The target is a Verruc_Plancto-restricted protein from the bacterial phylum Verrucomicrobiota, or possibly one domain of it. Its binding site is a mostly helical surface where a hydrophobic patch lies beside charged side chains.

Target sequence: MQKIGFAEALESIVASDTRYQREAYIFLRDALDYTTKQQKKAKGTTVRHVSGPELLDGVRHYALKEFGPMVLTVFDNWGIRSTEDIGHMVFNLINAGIFGKTDEDSIEDFKNIYDFREAFVKPFAPEKKVEAPKHLPAPKTV

The binder is a nanobody (VHH), with this starting sequence: EVQLVESGGGVVQPGGSLRLSCAASGFPVNKRNMYWYRQAAGIERELIASILTSGTTLYVDSVKGRFTISRDNSENTMYLQMNSLRAEDTGLYYCTALPEDPERILEDGGLYWGQGTLVTVSS

Backbone model:
Amino acid sequence: MQKIGFAEALESIVASDTRYQREAYIFLRDALDYTTKQQKKAKGTTVRHVSGPELLDGVRHYALKEFGPMVLTVFDNWGIRSTEDIGHMVFNLINAGIFGKTDEDSIEDFKNIYDFREAFVKPFAPEKKVEAPKHLPAPKTV
Amino acid sequence: EVQLVESGGGVVQPGGSLRLSCAASGFPVNKRNMYWYRQAAGIERELIASILTSGTTLYVDSVKGRFTISRDNSENTMYLQMNSLRAEDTGLYYCTALPEDPERILEDGGLYWGQGTLVTVSS
């Protein structure tokens, strides 16, 4: 089995592509593991290869689990601003031999799959404005 | 049952400090991601700080360097230390906790919420 270590591969990747932080690739590996486990539960069978859109859905769920409403802040610090950015990272990992590829894999599978504001901000947004009171509310004690 | 109770709000002059507390019940504070939100009059609630189960803390730019989130596992309490307060920091401050299941986040629309504690920064 020919393997370079994941950490060694990341050093090479981030040296050649400076758009994304090392932490983002670690997250993406963990997101793929999460996606595979979730699809096994839902389908009742082991999934050998996850499509681009399936991985992107798993990334959404995993990011919400790991960071909640802070996902966009974290992703922005990592250089991830769209689903296409996740696609670029996926292909960097494929080219380094960390992720598997099929003939069906394309960067086009990652373009405009969902909007990050809709995916990561809107679930936590309130339905209505709530005004702050003018005076400090204090719980009464007896 | 999950309950979150904020305290420590009050009136403070610009440049001053306050420490908010969030007493949690129904879960250990180190076992869920927790967040502080604030809401100024007429504005949607905004996320300002988080503390993850790992202990990692994250801040939005408007409070970075001025606010510090922390927790005390023995008191089961999360804190927000607010320094160098500004008039625009005035608002109702909410303690929140993330549900464990992300399907709940997407289906149920979010977080567990406290009642809020009011911070007023005025000269």

Numbering runs sequentially along each chain and follows no antibody scheme. The nanobody's CDR1 and CDR2 loops, with nearby framework, meet the target from Glu66 to Met70, while CDR3 reaches target His61, Leu64, Lys65, Pro123 and Phe124. Every structure and effect on binding here is computed rather than measured. Each candidate is built on, and compared with, the best design so far, called the baseline.

The first candidate pairs P102Y with E103S in CDR3, where Pro102 rests against target His61 and Lys65, and Glu103 hydrogen-bonds to that histidine. If you make these edits, predicted binding goes down. No reliable pose emerges, so the new contacts are unknown. Tyrosine may be too bulky, or serine too short to keep the hydrogen bond, but a paired change cannot tell us which.

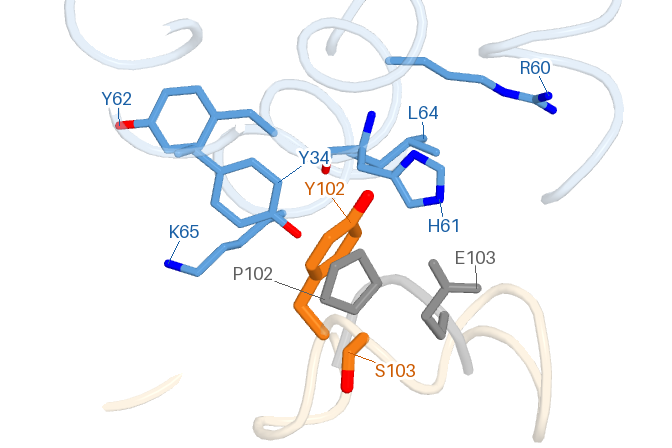
P102Y and E103S are overlaid on the baseline pose near target His61 and Lys65, with old side chains gray, new ones orange and target residues blue. The close-ups each come from a single predicted structure, whose polar contacts are dashed; the discussion ignores those that don't recur across predictions.

T53R changes a CDR2 threonine that has no consistent contact with the target. If this edit were made, predicted binding would probably be improved. Arg53 forms a salt bridge with target Glu66, which seems to outweigh the repulsion expected from target Lys65 close by. T53R joins the baseline.

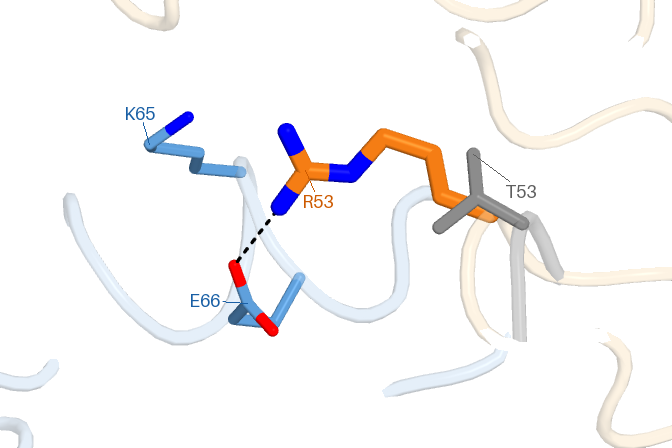
T53R is shown with target Lys65 and Glu66.

Y35W and S50M come together. In CDR1, Tyr35 hydrogen-bonds to the backbone of target Phe67 and lies against Pro69; in CDR2, Ser50 only grazes target Met70. With both applied, modelled binding is greatly reduced, and the binder cannot be placed with confidence. Both replacements are larger, so crowding is plausible, as is loss of the tyrosine's hydrogen bond.

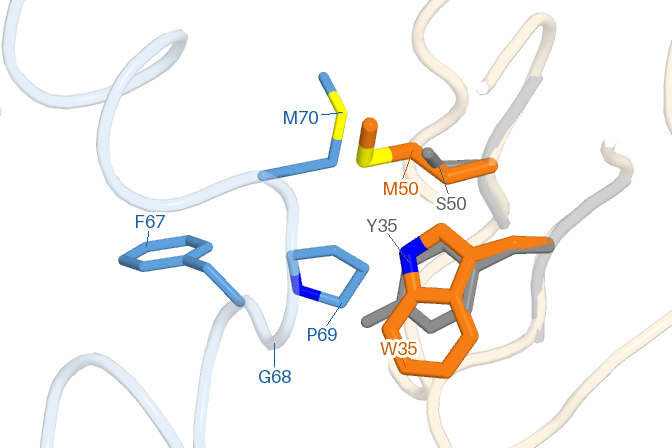
Y35W and S50M are overlaid on the baseline pose beside target Phe67, Pro69 and Met70.

L52F replaces a CDR2 leucine that touches target Phe67. Introducing it keeps predicted affinity about the same. Phe52 reaches target Met70 as well as Phe67, while binder Leu92 loses contact with target Pro133. A wider local contact evidently need not improve the whole interface, and the baseline keeps its leucine.

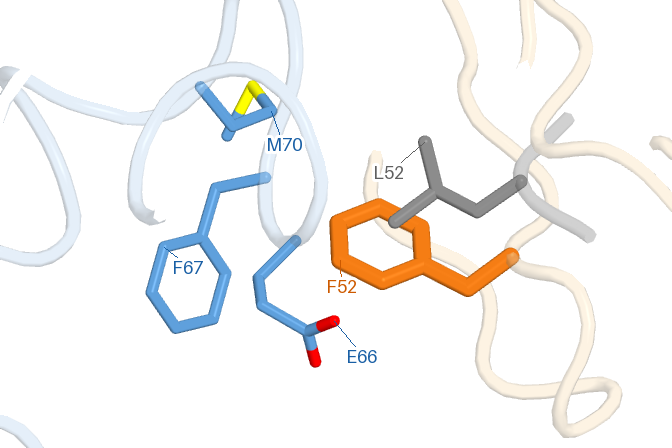
L52F is shown with target Glu66, Phe67 and Met70.

I105L alters a CDR3 isoleucine that sits against target Leu64 and Phe124. Carrying this edit, the nanobody is predicted to bind far less readily, and its pose is uncertain. Leucine has the same size and similar hydrophobicity but branches one carbon farther from the backbone, which suggests that exact shape matters here.

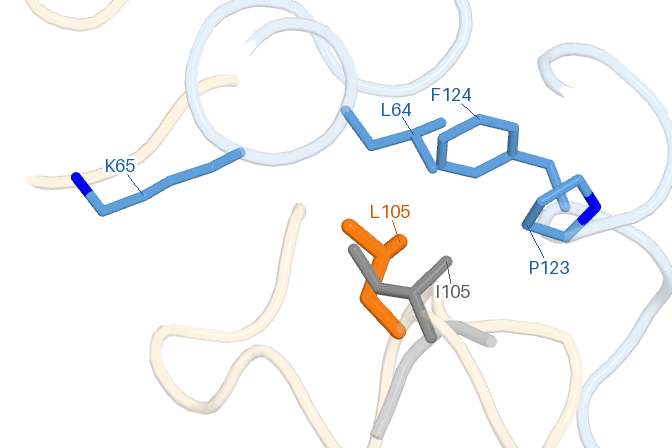
I105L is shown with target Leu64, Pro123 and Phe124.

L98H and G109P both fall in CDR3. Leu98 contacts target Gly68 and Phe124, and Gly109 brushes target Pro123. If you make both edits, computed binding drops, with no dependable pose to inspect. A polar histidine may suit the hydrophobic patch poorly, or proline may forbid a backbone shape that glycine allows.

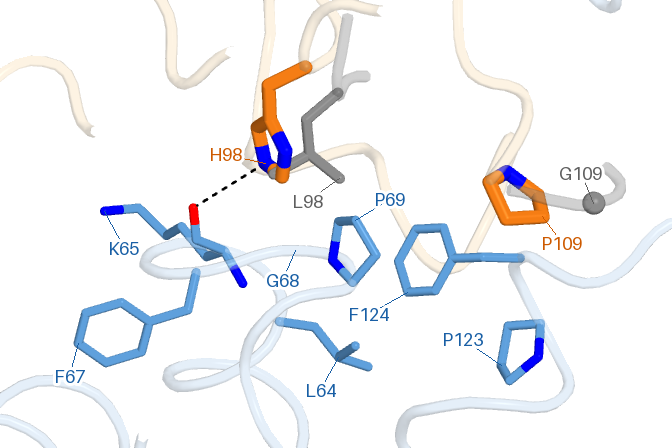
L98H and G109P are shown with target Gly68, Pro123 and Phe124.

P102W changes only the binder proline beside target His61 and Lys65. If it were made, binding would be expected to suffer. The pose is unresolved, but the result echoes the tyrosine-containing candidate: a large aromatic side chain probably fits badly against this helix.

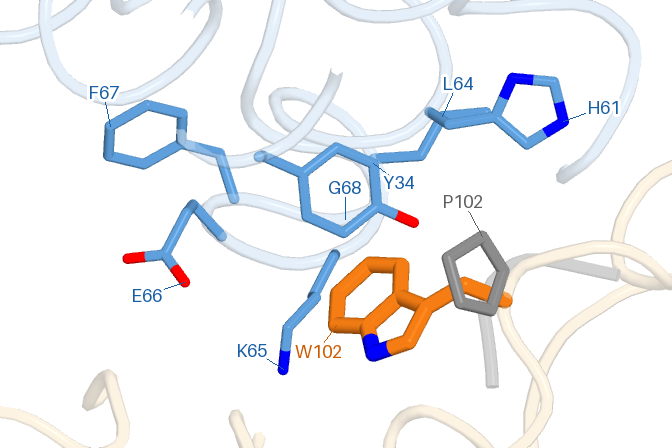
P102W is overlaid on the baseline pose near target Tyr34, His61 and Lys65.

P102T with I105L changes that proline along with the binder isoleucine touching target Leu64 and Phe124. With the pair applied, predicted binding is sharply reduced, and no trustworthy pose results. I105L alone causes a large loss, so this says little about threonine except that it offers no rescue.

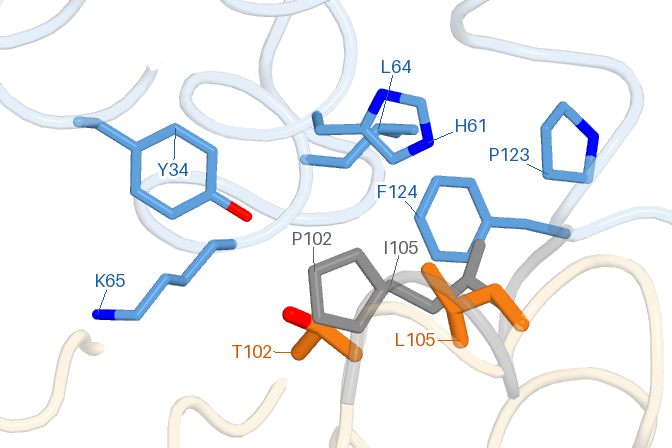
P102T and I105L are shown with target His61, Leu64, Lys65 and Phe124.

Y35I and L106E affect different loops. Binder Tyr35 engages target Phe67 and Pro69, while binder Leu106 lies against target His61, Leu64 and Pro123. Introducing both lowers predicted affinity steeply and leaves the pose in doubt. Isoleucine cannot supply the tyrosine's hydrogen bond, and glutamate brings charge to a largely nonpolar contact; either could be responsible.

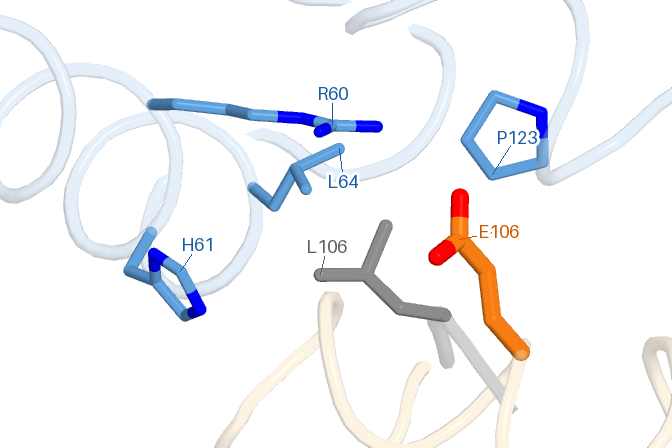
L106E is overlaid on the baseline pose near target Arg60, His61, Leu64 and Pro123.

I105T returns to the isoleucine facing target Leu64 and Phe124. So edited, the binder is expected to bind much less readily, and it has no well-defined placement. Threonine branches where isoleucine does but is smaller and polar. Read alongside I105L, this suggests that the position needs both the shape and the hydrophobic bulk of isoleucine.

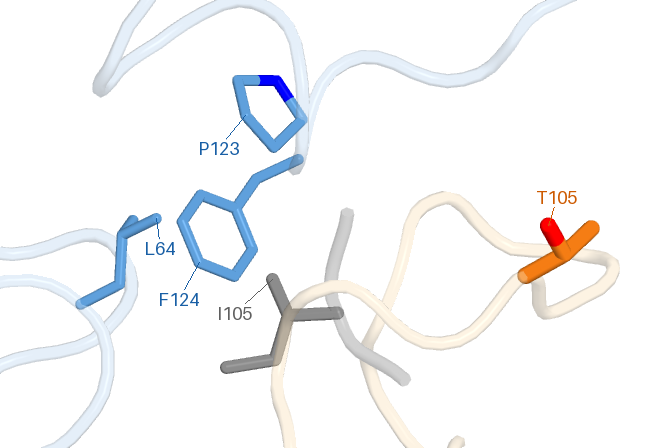
I105T is overlaid on the baseline pose beside target Leu64, Pro123 and Phe124.

E100D and P102N change binder Glu100, which lightly touches target Lys65, and the proline against target His61 and Lys65. If you make these edits, modelled binding goes down. Without a reliable pose, contacts cannot explain the loss, though a shorter acid or a polar replacement for proline might unsettle CDR3.

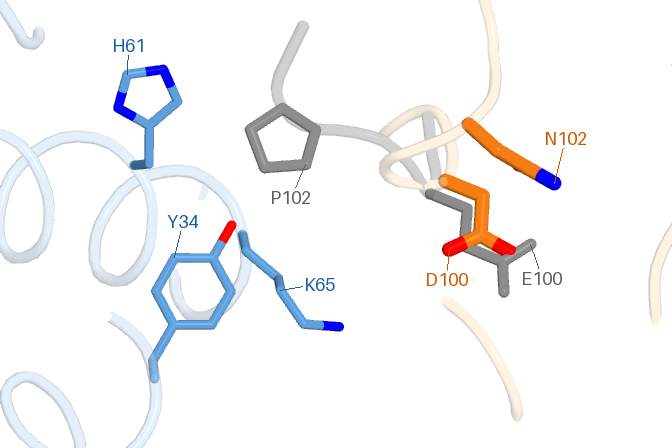
E100D and P102N are overlaid on the baseline pose near target Tyr34, His61 and Lys65.

L52F with P102V changes the leucine on target Phe67 and, again, the proline on target His61 and Lys65. If both were made, predicted binding would probably be improved. Phe52 touches target Phe67 and Met70, and Val102 touches target His61. However, binder Glu103 loses its hydrogen bond to His61, binder Leu106 leaves that histidine, and binder Ile105 leaves target Leu64, so the contacts do not readily explain the gain.

Because L52F alone is neutral, valine appears to make the difference, by itself or together with Phe52. A compact, nonpolar side chain may suit position 102 better than the aromatic or polar ones tried. Both edits enter the baseline.

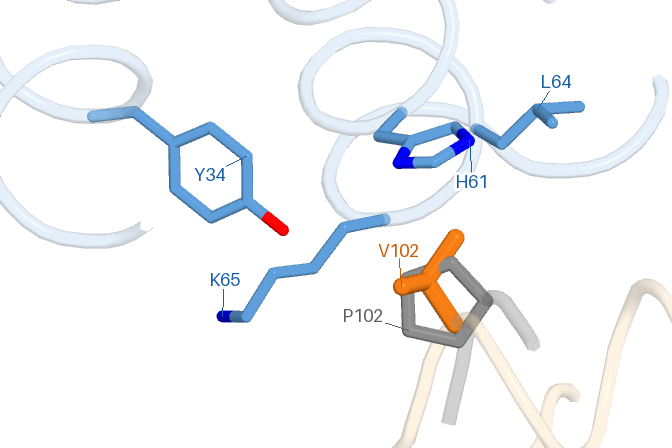
P102V is shown with target Tyr34, His61, Leu64 and Lys65.

F52L and I105L replace binder Phe52, on target Phe67 and Met70, and binder Ile105, now on target Phe124. With these applied, computed binding is greatly reduced. Leu52 keeps Phe67 but loses Met70, Leu105 still meets Phe124, and binder Leu106 regains target His61. Such modest changes hardly account for the loss, although the earlier single edits point to I105L as the likelier cause.

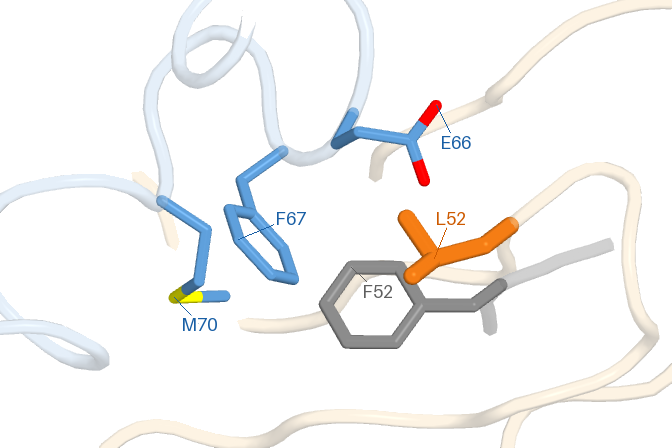
F52L is shown with target Glu66, Phe67 and Met70.

Y35F comes with G110P. Binder Tyr35 hydrogen-bonds to the target's Phe67 backbone and touches Pro69 and Met70, while Gly110 in CDR3 skims target Pro123 and Phe124. Introducing the pair lowers predicted affinity severely, and no clear pose remains. Phenylalanine keeps the ring but lacks the hydrogen-bonding hydroxyl. That is a tempting explanation, but proline could equally be distorting CDR3.

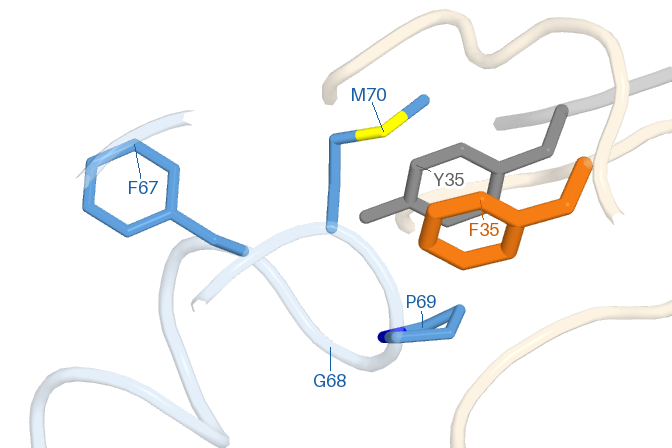
Y35F is shown with target Phe67, Gly68, Pro69 and Met70.

K31S and N33P both lie in CDR1. Lys31 has no lasting target contact, and Asn33 hydrogen-bonds to the backbone of target Glu66. With these edits, the nanobody is predicted to bind more readily. Ser31 also makes no stable contact, and Pro33 rests against Glu66 in place of the hydrogen bond. Elsewhere, binder Phe52 reaches target Val74, while target Lys65 gains a contact with binder Leu98 and a backbone hydrogen bond with binder Glu100.

Proline may stiffen CDR1 in a shape that seats the binder better, or removing the lysine's charge may help. Neither edit is tested alone, and both pass into the baseline.

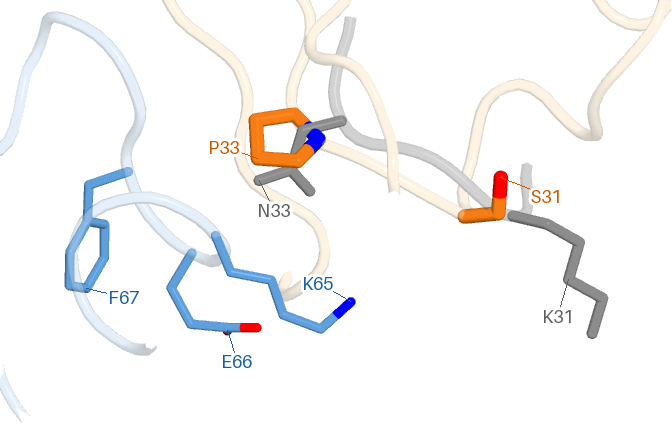
K31S and N33P are shown with target Lys65, Glu66 and Phe67.

Y35P and F52L remove the binder tyrosine that engages target Phe67, Pro69 and Met70, and the phenylalanine spanning target Phe67, Met70 and Val74. If you make both edits, predicted binding falls. The pose shifts, with Pro35 touching only Pro69 and Leu52 only Phe67. In CDR3, Val102 gains target Leu64 and Leu106 gains target His61, but Leu98 loses target Phe124, and Glu100 and Val102 lose target Lys65. The aromatic residues may together help hold the binder in register, and the baseline retains them.

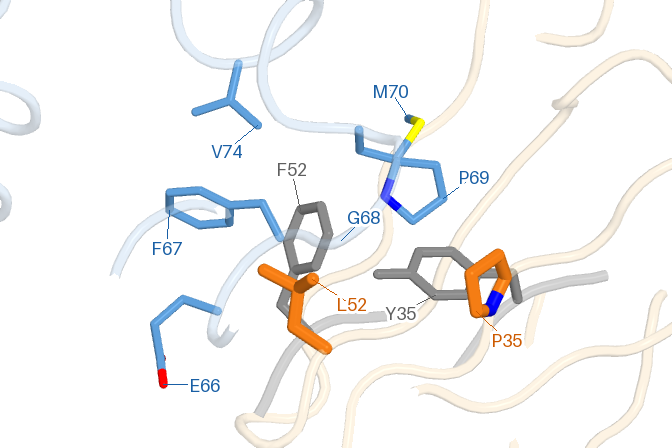
Y35P and F52L are shown with target Phe67, Pro69, Met70 and Val74.

The best design overall carries K31S, N33P, L52F, T53R and P102V. It has a confidently modelled interface and is predicted to bind far better than the starting nanobody.

Final sequence: EVQLVESGGGVVQPGGSLRLSCAASGFPVNSRPMYWYRQAAGIERELIASIFRSGTTLYVDSVKGRFTISRDNSENTMYLQMNSLRAEDTGLYYCTALPEDVERILEDGGLYWGQGTLVTVSS

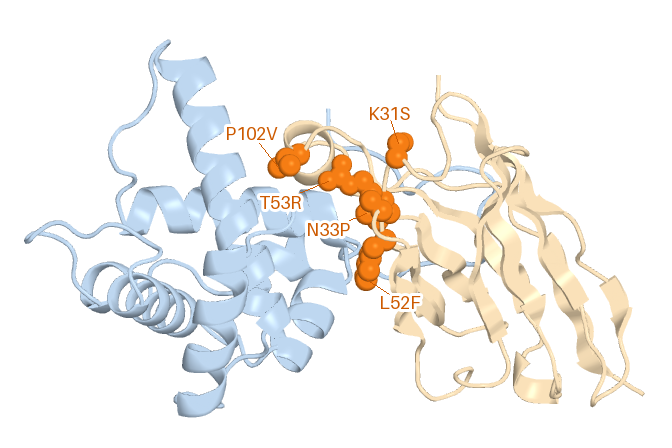
The whole final complex is shown with the target pale blue, the binder pale orange and side chains that differ from the start as orange spheres.

For this target, the predictions favor a closely fitted hydrophobic surface supported by a few polar contacts. The clearest preference is for isoleucine at binder position 105, against target Phe124. Around it, binder Leu98, Leu106 and Leu111 together cover target Leu64, Gly68, Pro69, Pro123 and Phe124, while binder Leu47, Phe52 and Leu58 gather around target Met70. Tyrosine appears preferred at binder position 35, where it hydrogen-bonds to the target's Phe67 backbone, although it is never edited alone. The predictions also favor Arg53 opposite target Glu66, a compact Val102 in the company of Phe52, and Ser31 with Pro33 in CDR1.

They disfavor leucine or threonine at binder position 105 and tryptophan at 102. On the weaker evidence of paired edits, they also argue against replacing Tyr35, putting polar or charged side chains at 98 or 106, and exchanging Gly109 or Gly110 for proline.